Side chains at a minibinder interface with a methyltransferase

The target is 27-O-demethylrifamycin SV methyltransferase from Chloroflexota. Its site combines loops, helical surface and a short stretch of strand, and faces two helices of a 92-residue minibinder. Every structure and outcome here comes from computational prediction, not from measurement.

Target sequence: MTEDRFRRWLPPRKGIRLLDIGCGTAEEAGELLASGKVADFLGVDLDERAIVEAQARWPEARFMCEDAVRLSPEAVGRFEVILIRRPDLLAQPARWHPVFLRLPVLLRPAGRVIVTLIGGGEAALAQRWLEEAGLRILQVEDRREPEERYWILAE

Starting binder sequence: FKEQLRQLERYEDIFFDLVDAVSNLRVIVAQIKHDLQQKYPPPSPEVKRQVARLERIERRLKRVQDPLSEVLRIIADMKDIARELIEMEERS

Folding the sequences together gives this model.
Amino acid sequence: MTEDRFRRWLPPRKGIRLLDIGCGTAEEAGELLASGKVADFLGVDLDERAIVEAQARWPEARFMCEDAVRLSPEAVGRFEVILIRRPDLLAQPARWHPVFLRLPVLLRPAGRVIVTLIGGGEAALAQRWLEEAGLRILQVEDRREPEERYWILAE
Amino acid sequence: FKEQLRQLERYEDIFFDLVDAVSNLRVIVAQIKHDLQQKYPPPSPEVKRQVARLERIERRLKRVQDPLSEVLRIIADMKDIARELIEMEERS
Repeated sequence: MTEDRFRRWLPPRKGIRLLDIGCGTAEEAGELLASGKVADFLGVDLDERAIVEAQARWPEARFMCEDAVRLSPEAVGRFEVILIRRPDLLAQPARWHPVFLRLPVLLRPAGRVIVTLIGGGEAALAQRWLEEAGLRILQVEDRREPEERYWILAE
Repeated sequence: FKEQLRQLERYEDIFFDLVDAVSNLRVIVAQIKHDLQQKYPPPSPEVKRQVARLERIERRLKRVQDPLSEVLRIIADMKDIARELIEMEERS
């Protein structure tokens, strides 16, 4: 019934604070919310209409129409997991590069970043930007998922 | 239906490779554009012209990648159907 593609990459504890950067309408957030591990889900996206839809879809979660580079730990806290699904790094590098560099500010100690990419070139670029931000690549997996072929875990 | 599932898996591999290749081409174009802009500040009219050509290629590659990704979604749906049909036959 419940397939949890994130399970082995989420910390082995309950009460996780998770940030989804570029969450869109969050139609795919159900897996994470149903995991029982995520106590505090925050989705952020620049598309105001998508955020309204996401909030209606998941009343138990929180969503903001905001640029992730403007998030402050003082306002939203820090997160055990930051998730970035299918960012179009090649179409919008000027938007996404600063987001990647800011990730350490939003992570709790021993926090993790999960990035999913469509193609190998994007995956290589994402790895470079994560390393440039000071994060260490723990795993890169070819999961052969439509639209999310490459999954990257960093800390 | 097992044979059709195997055929779908072969086509899935082909389209995964195609999407990956287009993604790599987009990285190459982006890298060329970046290196060109870094090497020649301020950009001459010739450099500006070449950057514009590279930007048009970037847009064309994205327009090719999106339909290819859609085919992967279609194949995933077809595989789900095939698996359900196999299970239905095994119950009967």

Each mutant is compared with the baseline, the best design so far.

With leucine in place of Arg26, on the binder's first helix, the mutant is expected to be a weaker binder. Both side chains rest against target Leu90, but only arginine forms a salt bridge with target Asp88, so the lost charge probably matters. Arg26 stays.

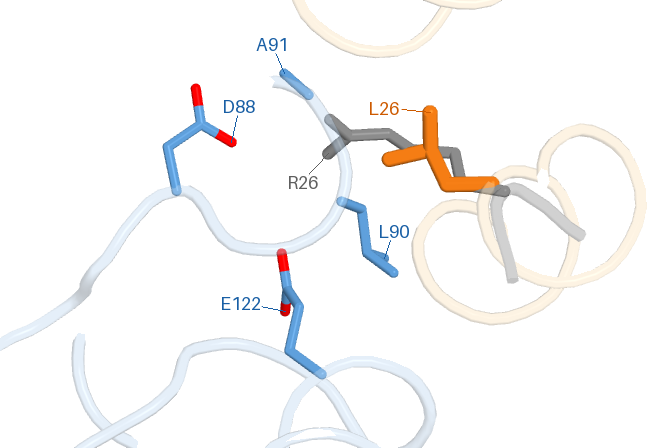
Leucine in place of Arg26 near target Asp88 and Leu90, with the old side chain gray, the new one orange and target residues blue. Here and below, any dashes link polar atoms that lie close in one sampled model; some don't hold up in repeat predictions, and the text doesn't count them.

Alanine in place of Val19 and arginine in place of Leu72, one on each helix, also give a weaker predicted binder. Arginine gains a hydrogen bond to the backbone of target Pro146, while alanine gives up a light touch on target Ile118. Binder Ser23 and Asn24 lose hydrogen bonds to the target backbone, which may outweigh the gains.

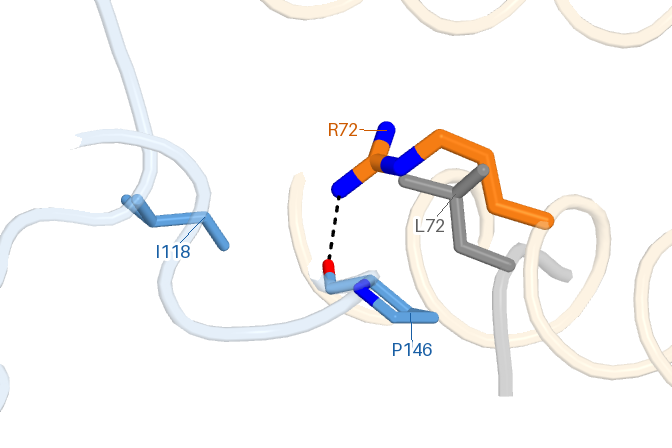
Arginine in place of Leu72, with target Ile118 and Pro146.

A mutant with lysine in place of Phe16 and glutamate in place of Arg26 is expected to be a far weaker binder. It cannot be placed reliably on the target, so only the old contacts offer clues. The ring lying along target Arg144, Glu145, Pro146 and Arg149 is gone, and the positive partner of target Asp88 becomes negative.

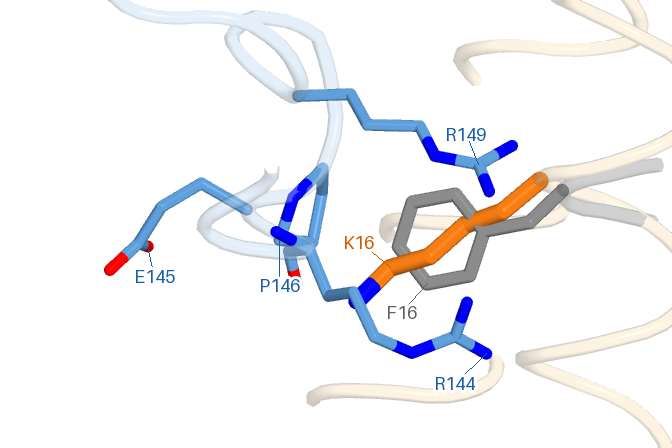
Lysine in place of Phe16, laid onto the baseline pose beside target Arg144, Glu145, Pro146 and Arg149.

Tyrosine in place of Val27, on the first helix, is expected to make a stronger binder. It keeps valine's contacts with target Leu90 and Gly121, reaches Ala124 and Leu125 on the target helix, and hydrogen bonds to target Arg128. The larger side chain seems to cover surface that valine cannot reach. Tyr27 joins the baseline.

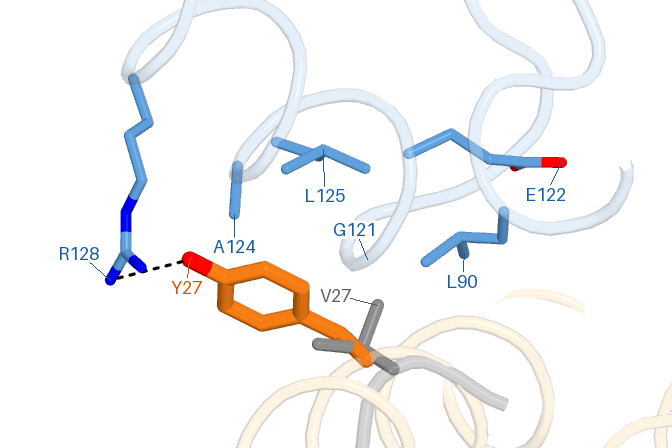
Tyrosine in place of Val27, with target Leu90, Gly121, Ala124, Leu125 and Arg128.

Tyrosines in place of Glu12 and Phe16 leave predicted binding about the same. Both hydrogen bond to the backbone of target Arg144. Tyr16 also engages target Asp142 but leaves target Glu145 and Pro146, which suggests an even trade. Neither is kept.

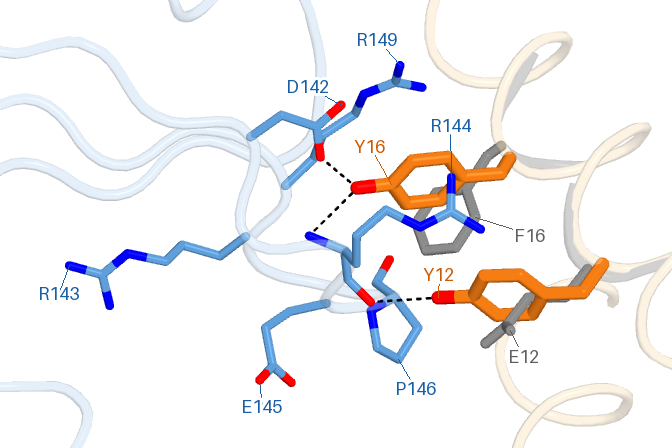
Tyrosines in place of Glu12 and Phe16, with target Asp142 through Pro146 and Arg149.

With glutamine in place of Phe16 and serine in place of Val19, a weaker binder is expected. The ring's broad contact shrinks to a hydrogen bond with the backbone of target Arg144, and serine makes no lasting contact. New salt bridges from binder Asp17 and Arg73 apparently cannot compensate, though the effects of the two substitutions cannot be separated.

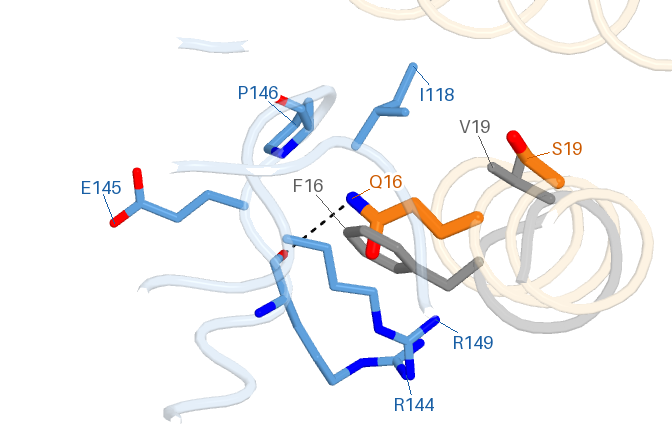
Glutamine in place of Phe16 and serine in place of Val19, with target Ile118, Arg144, Pro146 and Arg149.

Glycine in place of Glu12, together with arginine in place of Lys62 on the second helix, yields a weaker predicted binder. The contacts do not explain this: arginine meets target Asp88 and Ala91 as lysine does, and Glu12 only grazes target Pro146. Glycine's tendency to destabilize helices is one possible cause.

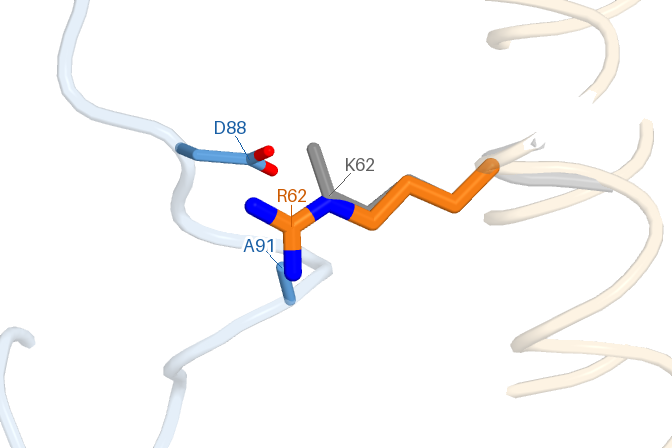
Arginine in place of Lys62, with target Asp88 and Ala91.

Tyrosines in place of Asp17 and Ser23, asparagine in place of Arg26 and arginine in place of Lys62 are together expected to make a much weaker binder. No dependable bound structure emerges. In the baseline, Ser23 sits close against the backbone of target Gly121 and Glu122, where a ring may not fit, and Arg26 pairs with target Asp88 and Glu122 through a charge that asparagine lacks. No single substitution can be blamed.

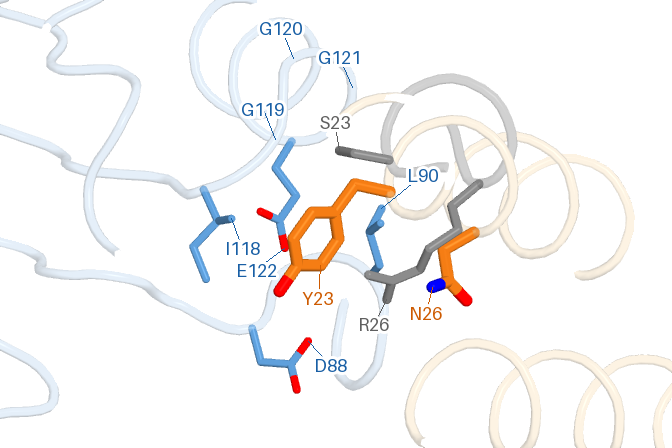
Tyrosine in place of Ser23 and asparagine in place of Arg26, with target Asp88, Leu90 and Ile118 through Glu122.

On the second helix, valine in place of Ser69 and lysine in place of Arg73 give a stronger predicted binder. Serine brushes target Ile118, and valine adds light contact with target Pro146 and Glu147. Lysine forms a salt bridge with Glu147, which arginine only lies against in this baseline, although it made that bridge in the starting design. Either substitution could be responsible, and both are carried forward.

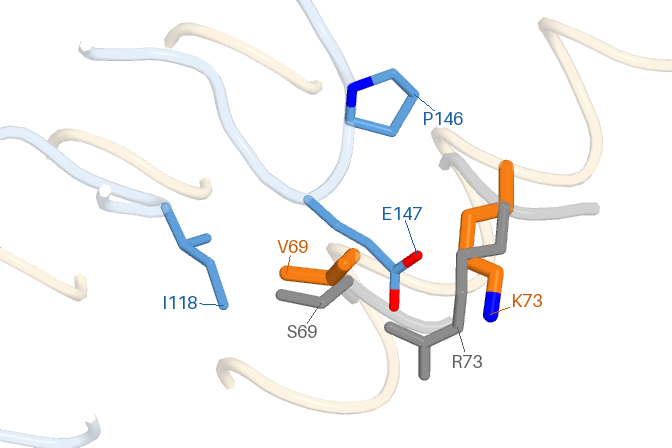
Valine in place of Ser69 and lysine in place of Arg73, with target Ile118, Pro146 and Glu147.

Asparagine in place of Asp20, on the first helix, is expected to bind about equally well. The salt bridge to target Arg149 disappears, while hydrogen bonds to target Tyr150 and the backbone of target Gly120 survive. Shape and hydrogen bonding thus appear to matter more here than charge. Asp20 stays.

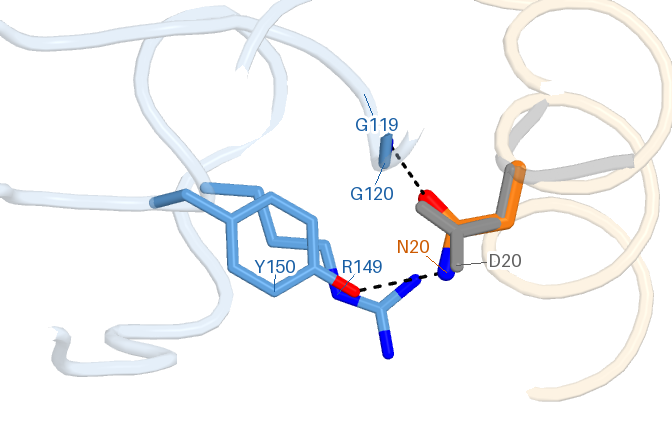
Asparagine in place of Asp20, with target Gly120, Arg149 and Tyr150.

Proline in place of Arg26 is expected to produce a weaker binder. It still touches target Leu90, but the salt bridges to target Asp88 and Glu122 vanish, and binder Ser23, Asn24 and Tyr27 each lose a contact. Besides lacking charge, proline has no backbone amide hydrogen and may distort the helix.

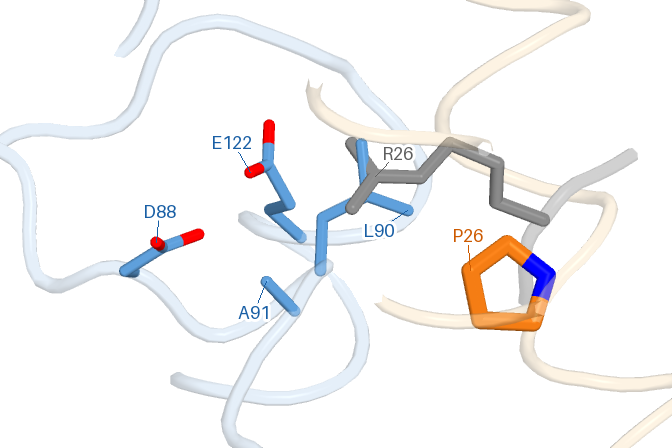
Proline in place of Arg26, with target Asp88, Leu90 and Glu122.

Glutamate in place of Asp13, on the first helix, leaves expected binding essentially unchanged. Either acid forms a salt bridge with target Arg144, whose flexible side chain can presumably accommodate both lengths. The baseline keeps Asp13.

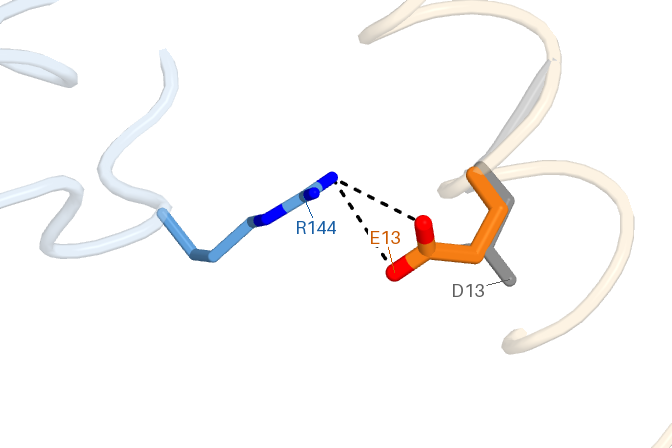
Glutamate in place of Asp13, with target Arg144.

With leucine in place of Ala76, on the second helix, the mutant is expected to be a comparable binder. Leucine settles against target Pro146, which alanine hardly reaches, but added contact need not bring added benefit. Ala76 is retained.

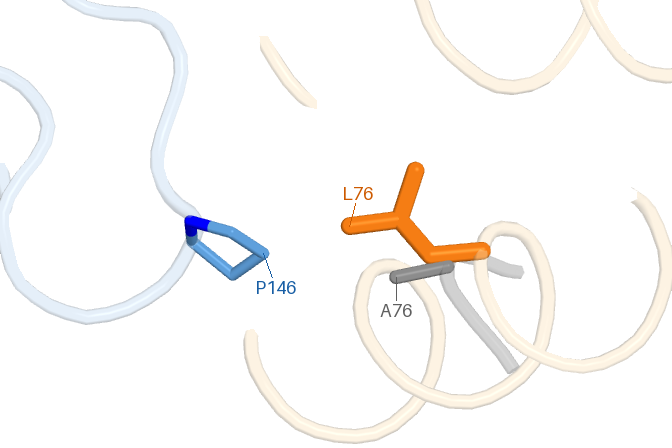
Leucine in place of Ala76, with target Pro146.

Methionine in place of Gln65 and isoleucine in place of Leu72, on the same helix, make a weaker predicted binder. Methionine loses glutamine's hydrogen bond to target Glu122, while isoleucine preserves contact with target Pro146. The cost may lie in the lost bond or in isoleucine's branched shape, which suits a helix less well.

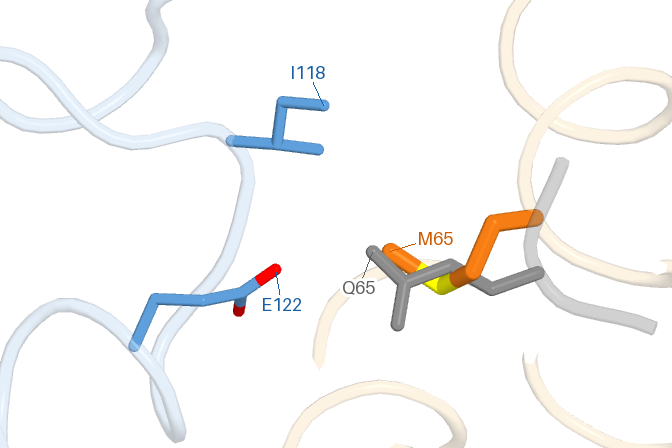
Methionine in place of Gln65, with target Ile118 and Glu122.

A mutant with asparagine in place of Ser23, tyrosine in place of Ala30, glutamate in place of Gln65 and lysine in place of Ala76 is expected to be a stronger binder. Asn23 keeps serine's hydrogen bonds to the target backbone and adds one to the side chain of target Glu122. Where alanine only grazes target Leu90, Tyr30 spreads across a hydrophobic patch of target Leu90, Pro93, Leu125 and Trp129. Lys76 leans on target Pro146.

Against these gains, Glu65 exchanges a hydrogen bond for a like charge near target Glu122, and binder Tyr27 loses its bond to target Arg128. Covering the patch is a plausible source of improvement, but none of the four substitutions is tested alone. All enter the baseline.

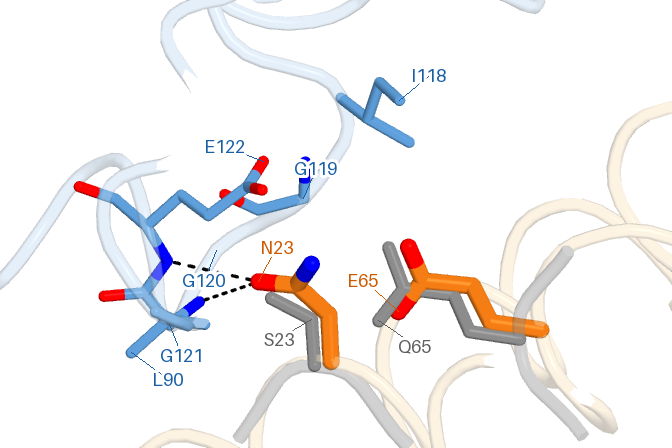
Asparagine in place of Ser23 and glutamate in place of Gln65, with target Leu90 and Ile118 through Glu122.

The best design overall therefore carries Asn23, Tyr27, Tyr30, Glu65, Val69, Lys73 and Lys76, and is expected to be a far stronger binder than the start, with a confidently modelled interface.

Final binder sequence: FKEQLRQLERYEDIFFDLVDAVNNLRYIVYQIKHDLQQKYPPPSPEVKRQVARLERIERRLKRVEDPLVEVLKIIKDMKDIARELIEMEERS

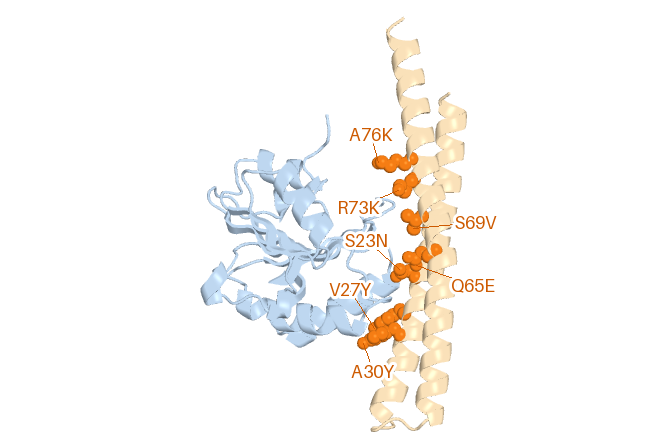
The final complex, with the target pale blue, the binder pale orange and side chains that differ from the start as orange spheres.

For this target, the predictions favor aromatic side chains along the binder's first helix: phenylalanine or tyrosine at 16 against the target's Arg144 loop, and tyrosines at 27 and 30 over target Leu90 and Leu125. Only Tyr27 shows its benefit in isolation. Between them, compact polar residues at 20, 23 and 24 hydrogen bond to the target backbone from Gly120 to Glu122, and either acid at 13 pairs with target Arg144. Arginine is preferred at 26, although its salt bridges are absent from the final model, so charge may not be the whole reason. On the second helix, the predictions favor leucine at 72 against target Pro146 and lysine at 73 beside target Glu147, accompanied by valine at 69.

They disfavor leucine or proline at 26. On the less certain evidence of combined substitutions, they also argue against removing the ring at 16, or placing a bulky ring at 23, glycine at 12 or a smaller side chain at 19.